User: How does a nanobody grip a surface where acidic side chains lie among aromatic and aliphatic patches? The charges need polar partners, while the oily patches need covering. The target is a nucleotidyltransferase domain-containing protein from the DPANN group.

Target: MQSKLIAFAMDFTSFLIQKLKDKSAVRNIILFGSTARGEAEKESDVDIFIDVVKESSKLEEEIKKILENYYVSAKYKNYWKALGMENELNLTIGKLSRWKELESSIVSNGLLLFGKFKPIIKDGRHEVFFVWENVKPNSQRVLFNKQLFGYKQGEKFYQGLMQKFGGEKLGKGCIVVPLEHARIFQDLFKKYRLNVKMKKGLFY

Starting nanobody: QVQLVESGGALVQPGGSLRLSCAASGFTVSLHRMRWYRQAPGKEREWVAGMSNVPARTSYEDSVKGRFTISRDDARNTVYLQMNSLKPEDTAVYYCNVYVLREYWGQGTQVTVSS

Predicted starting complex, target first:
Amino acid sequence: MQSKLIAFAMDFTSFLIQKLKDKSAVRNIILFGSTARGEAEKESDVDIFIDVVKESSKLEEEIKKILENYYVSAKYKNYWKALGMENELNLTIGKLSRWKELESSIVSNGLLLFGKFKPIIKDGRHEVFFVWENVKPNSQRVLFNKQLFGYKQGEKFYQGLMQKFGGEKLGKGCIVVPLEHARIFQDLFKKYRLNVKMKKGLFY
Amino acid sequence: QVQLVESGGALVQPGGSLRLSCAASGFTVSLHRMRWYRQAPGKEREWVAGMSNVPARTSYEDSVKGRFTISRDDARNTVYLQMNSLKPEDTAVYYCNVYVLREYWGQGTQVTVSS
């Protein structure tokens, strides 16, 4: 019973995605309820949540029309109807975030029929690694180091790019900086004609 | 924020007619199975009528077949129960019901059939 109902929901999902004018309007299509939990009975409804980017009466009417067309389509009539399918598709259309108390239930018990798996990366930061070899000649290395890392003269500390723009030294000839400030550091490396290896990353 | 609000309950004589309304918000009635239930004093709530979403198929409890008609107005997002040939045993609080991620009920509307 459950696998037949899951296949039915998948078949409608395929039809819906094929017929939508703008597929990007839909983020996820999620099977939930008794079918997703393996508790469905012969007369159980098949509950589908259509997670949309932006709520729209036009989109809702389009999806309703597609559902109407599905039930008169060859896909439905020649297979599901012929098999005596009595279960019906219940569609909830909206932004998943507006259904807070149900969002966690859908996430833990729902079956994703359409959409991308996207791990949640909260507080992730885009940063850039710069790696270079020793600056030559030594006189230019002293000037470069002062501009990058700052220097002390008497009792006063003069800030370098690292302090001003949130860089972190990871080792000899290796720093990591926020992506938004990467160009400022690249300009310094260019001034000193350094061969710099660059890697971008997402840190969390 | 699914909400169901029933109205139209009244006192009527046996043989009379009454139309109940269930105004819905927070979901689209034509995309969900809608149901009417009733509860007489001292009794458990019992199913009365249902309407599938698409195609719109109706079903009825045996004791109301031929007397009650469920319908809906998609433009007004409202479900109706037309009750004809009312009998004293139809006296109950009538409830509208839907399952949208979980079960929701209205507050009910009282129907009383008495001479």

Expert: The starting binder divides the job among its loops. CDR1 pairs backbone to backbone with a target strand at Leu91, CDR2 meets target Tyr71 and Glu88, and CDR3 rests against target Phe32, Trp99 and Leu102. Numbering is sequential along each chain, with no antibody scheme. All structures and binding outcomes here come from computation rather than experiment.

User: What does Pro55Gln do in CDR2?

Expert: Predicted affinity increases, making this mutant the incumbent, the design that further edits build on. Like proline, glutamine lies against target Tyr71, but its amide also hydrogen-bonds to target Glu88. That bond may explain the gain, although binder Arg33 loses its salt bridge to the same glutamate.

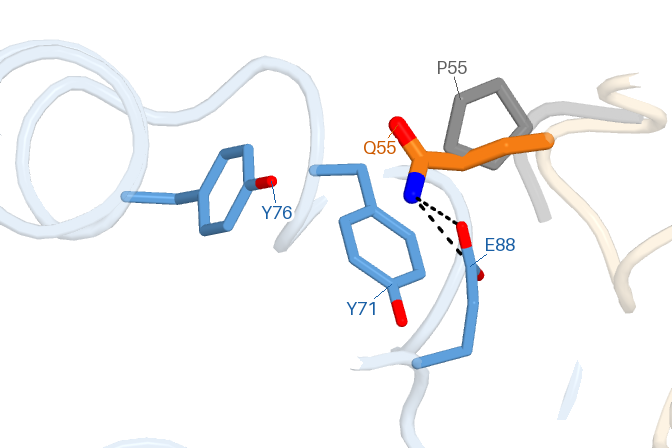
Pro55Gln, with the old side chain gray, the new one orange, and target Tyr71, Tyr76 and Glu88 blue. Throughout, dashed lines are the polar contacts of just the one model drawn; the discussion ignores those that don't recur across predictions.

User: And Leu101Phe, in CDR3?

Expert: Computed binding goes up, and the edit is kept. Both side chains touch target Phe32, Trp99 and Leu102, while phenylalanine trades target Phe49 and Ile106 for Glu101. Binder Val54 also gains contact with target Lys64. A broad, flat ring may suit this largely hydrophobic patch.

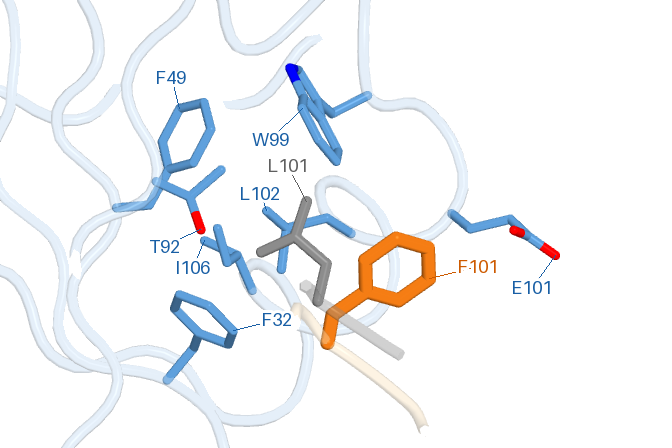
Leu101Phe among target Phe32, Phe49, Trp99, Glu101, Leu102 and Ile106.

User: How does the CDR2 mutant Ser52Asp/Val54Leu fare?

Expert: It is expected to be a far weaker binder and is dropped. Binder Ser52 hydrogen-bonds to target Glu88, whereas aspartate puts a negative charge beside that carboxylate. Leucine keeps valine's contacts with target Lys64, Leu67, Glu68 and Tyr71, while binder Leu31 loses target Ile93. Repulsion is the likely cause, though neither edit is tested alone.

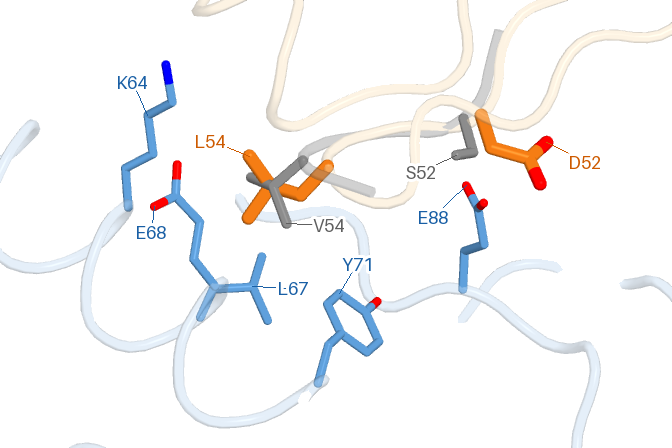
Ser52Asp/Val54Leu with target Lys64, Leu67, Glu68, Tyr71 and Glu88.

User: What about His32Leu in CDR1?

Expert: It is predicted to be neutral, so the incumbent stays. Histidine touches target Asn90 and hydrogen-bonds to Thr92; leucine touches target Asn90 and Leu91. Binder Asn53 exchanges its backbone hydrogen bond to target Glu88 for a bond to Tyr71. The histidine's bond appears dispensable.

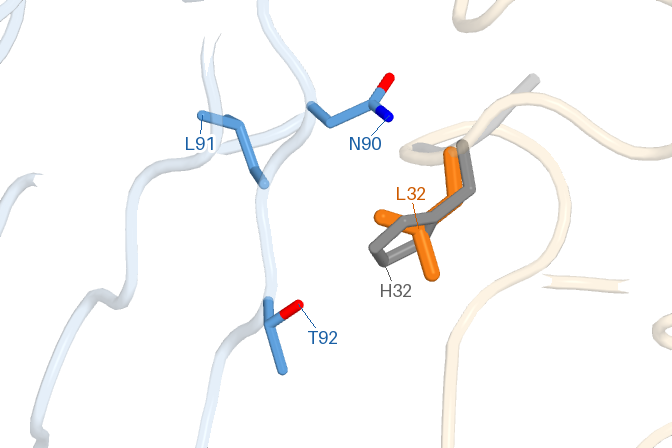
His32Leu beside target Asn90, Leu91 and Thr92.

User: What happens with Phe101Pro in CDR3?

Expert: Predicted affinity decreases, and phenylalanine stays. Proline still reaches target Phe32, Trp99 and Leu102 but misses Glu101, and binder Tyr99 loses target Asp47. With the neighboring residues unchanged, the smaller ring may fit the patch less well.

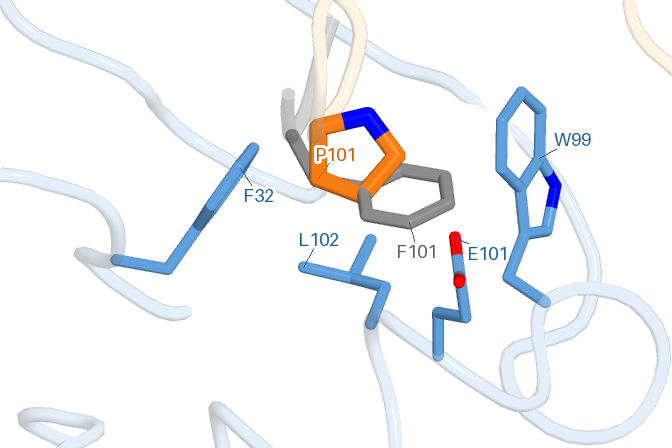
Phe101Pro with target Phe32, Trp99, Glu101 and Leu102.

User: And His32Ile/Arg102Gly, spanning CDR1 and CDR3?

Expert: Computed binding is about the same, and neither edit is kept. Isoleucine retains target Asn90 but loses Thr92, and glycine gives up arginine's salt bridge to target Glu101. Other changes may compensate: binder Arg35 forms a salt bridge with target Asp45, and the backbone of binder Arg33 bonds to target Asn90. Binder Asn53 again switches from target Glu88 to Tyr71.

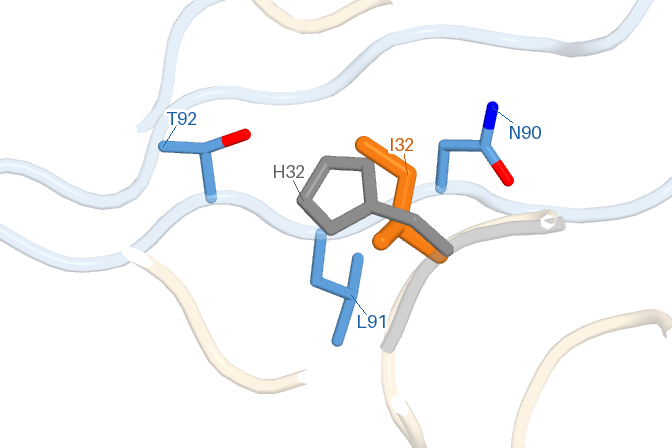
His32Ile beside target Asn90, Leu91 and Thr92.

User: What does His32Leu/Tyr99Leu do in those same loops?

Expert: The pair is predicted to be beneficial and becomes the incumbent. Binder Leu32 keeps only target Asn90, while binder Leu99 has no steady partner in place of tyrosine's contact with target Asp47. The binder's Arg33 backbone bond and Asn53 switch recur. Since His32Leu alone is neutral, Tyr99Leu seems to matter, by itself or in combination, but the contacts do not show why.

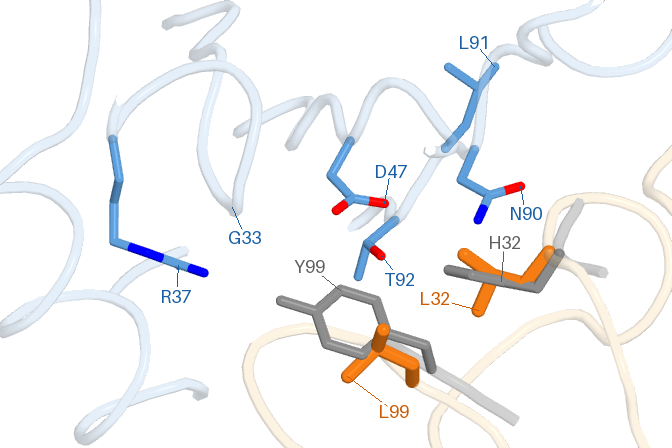
His32Leu/Tyr99Leu with target Asp47, Asn90, Leu91 and Thr92.

User: How about Arg57Lys/Phe101Pro, in CDR2 and CDR3?

Expert: Computed binding goes down, so the incumbent stands. Binder Arg57 makes a salt bridge with target Glu88, which lysine only grazes despite carrying the same charge as arginine. Proline keeps target Leu102 and exchanges Glu101 for Phe32. Phe101Pro is unfavorable alone in the earlier mutant, so lysine's share is uncertain.

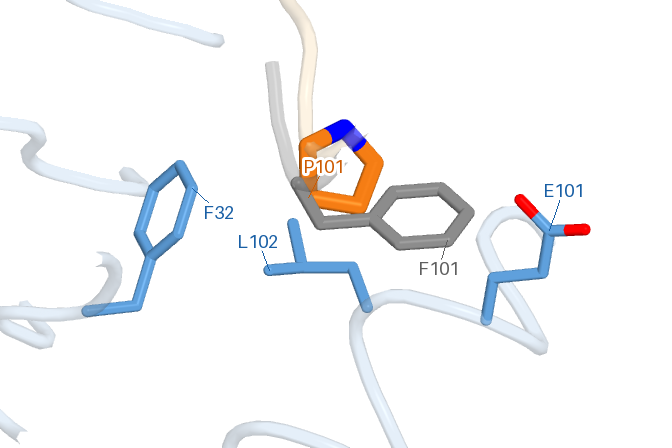
Phe101Pro with target Phe32, Glu101 and Leu102.

User: What follows from Val100Ala in CDR3?

Expert: Predicted affinity decreases sharply, and valine stays. Its branched side chain sits against target Phe32, Thr92 and Trp99, whereas alanine only brushes target Phe32, Asp47 and Thr92. Binder Asn53 also loses its bond to target Tyr71. Removing two methyl groups probably leaves a gap that nothing in this mutant fills.

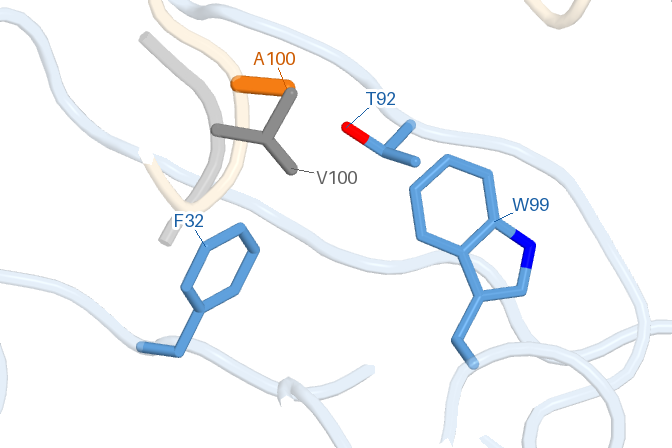
Val100Ala with target Phe32, Thr92 and Trp99.

User: And Leu32Phe in the binder's CDR1?

Expert: This is predicted to be strongly deleterious and is discarded. Leucine touches target Asn90 on the strand, but phenylalanine lands on target Leu67 and Glu68 in a helix. Binder Val2, Leu31 and Arg33 lose their links to target Trp99, Ile93 and Asn90, respectively. The ring may be too bulky here, shifting the whole binder.

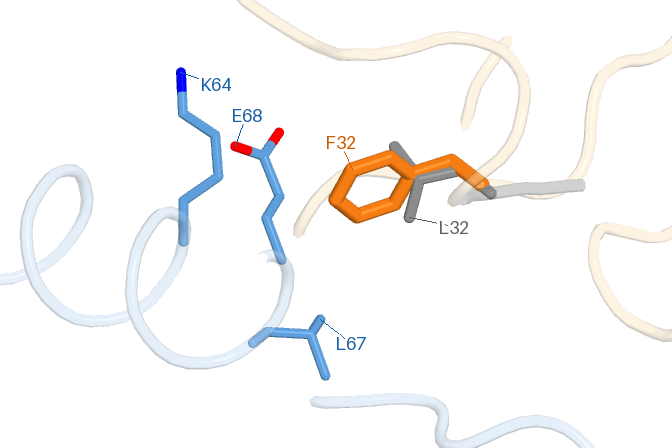
Leu32Phe with target Lys64, Leu67 and Glu68, the old binder superimposed on the new pose.

User: What does Gly26Lys do in CDR1?

Expert: A weaker binder is expected, so glycine remains. It scarcely reaches target Trp99, while lysine and neighboring binder Phe27 both settle against that ring. However, binder Val100 loses target Thr92 and Trp99, so the new contacts may come at the expense of more useful ones.

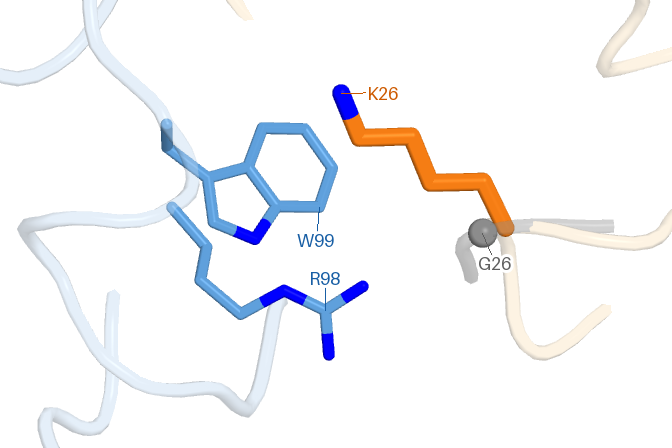
Gly26Lys near target Arg98 and Trp99.

User: And the opposite charge, Gly26Asp?

Expert: Computed binding goes down here too, leaving the incumbent in place. Aspartate, like glycine, has only a glancing contact with target Trp99, so the contacts offer no explanation. As both charges fare poorly, the loop may depend on glycine's small size or backbone freedom.

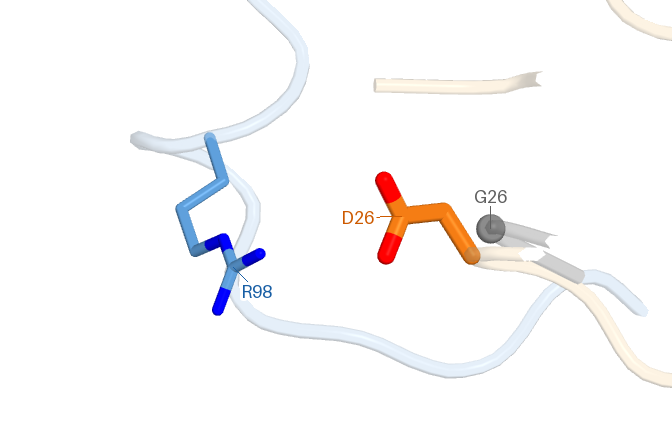
Gly26Asp near target Arg98.

User: What about combining the CDR3 edits as Val100Ala/Phe101Pro?

Expert: Together they are predicted to be neutral, and are not adopted. Alanine loses most of valine's packing, but proline, while giving up target Glu101, covers target Phe32, Phe49, Thr92, Trp99 and Leu102. Binder Arg35 also gains a salt bridge to target Asp45. Proline seems to take over the surface valine vacates, which could explain why two separately harmful edits are tolerated together.

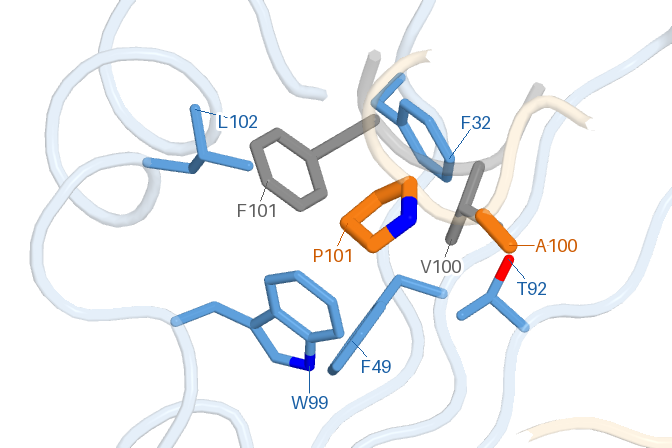
Val100Ala/Phe101Pro with target Phe32, Phe49, Thr92, Trp99 and Leu102, the old binder superimposed on the new pose.

User: How does Ser52Thr/Asn53Gly fare in CDR2?

Expert: Predicted affinity increases, and both edits are carried forward. Threonine rests against target Glu88 in place of serine's hydrogen bond. Glycine gives up asparagine's bonds to target Tyr71 and the Leu89 backbone, while binder Gln55 regains a bond to target Glu88. A more flexible loop might position that glutamine better, but neither edit can be credited separately.

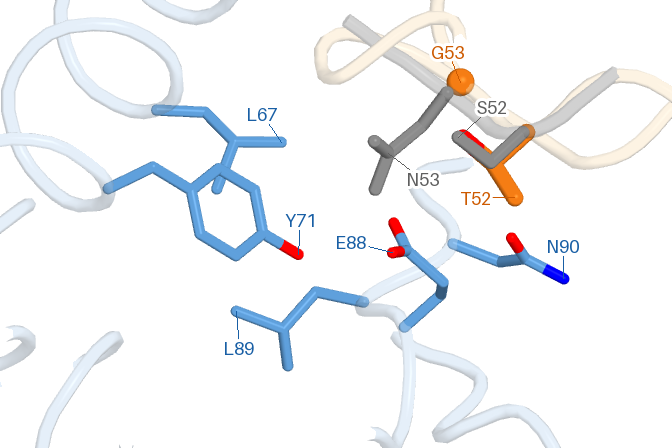
Ser52Thr/Asn53Gly with target Leu67, Tyr71, Glu88, Leu89 and Asn90.

User: And Phe101Tyr/Arg102Glu in CDR3?

Expert: Computed binding hardly moves, so the incumbent stays. Tyrosine touches target Glu101 and Leu102 just as phenylalanine does. Glutamate loses arginine's salt bridge to target Glu101 and finds no lasting partner, again suggesting that this bridge contributes little.

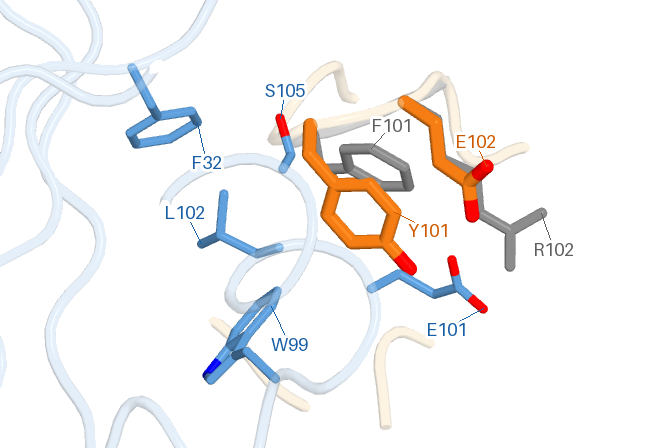
Phe101Tyr/Arg102Glu with target Phe32, Trp99, Glu101, Leu102 and Ser105.

User: Which design comes out best overall?

Expert: The one carrying His32Leu/Ser52Thr/Asn53Gly/Pro55Gln/Tyr99Leu/Leu101Phe. It is expected to be a far stronger binder than the start, and its interface is modelled with confidence.

Final nanobody: QVQLVESGGALVQPGGSLRLSCAASGFTVSLLRMRWYRQAPGKEREWVAGMTGVQARTSYEDSVKGRFTISRDDARNTVYLQMNSLKPEDTAVYYCNVLVFREYWGQGTQVTVSS

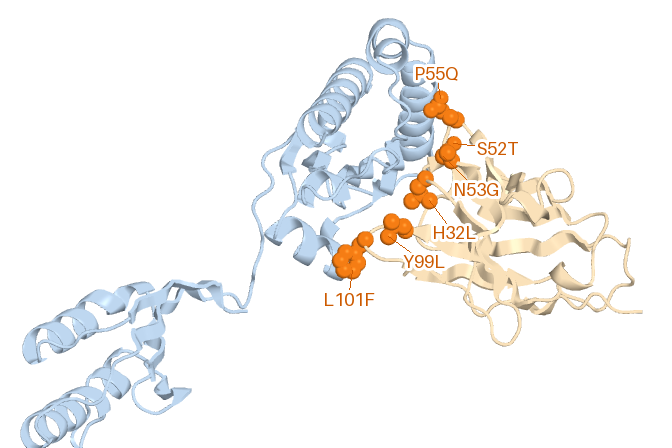
The whole final complex, with the target pale blue, the binder pale orange, and side chains that differ from the start as orange spheres.

User: So what does this target want from a binder?

Expert: The predictions favor hydrophobic packing bordered by polar partners. Binder Leu31 pairs with the target strand at Leu91, and binder Val54 covers target Leu67 and Tyr71. In CDR3, binder Val100 fills the space by target Phe32, Thr92 and Trp99, alongside an aromatic ring at binder position 101.

Around target Glu88, they favor neutral polar or positive side chains, supplied by binder Thr52, Gln55 and Arg57. Binder Arg33 and Asp74 make salt bridges to target Asp45 and Lys64, respectively, although, like binder Leu31, they are never edited.

On the binder, the predictions argue against an acid at 52, phenylalanine at 32, either charge in place of Gly26, and alanine at 100 or proline at 101 without the other. They also favor judging neighboring edits together, since a hydrogen bond or salt bridge can often be spared as long as the hydrophobic patch stays covered.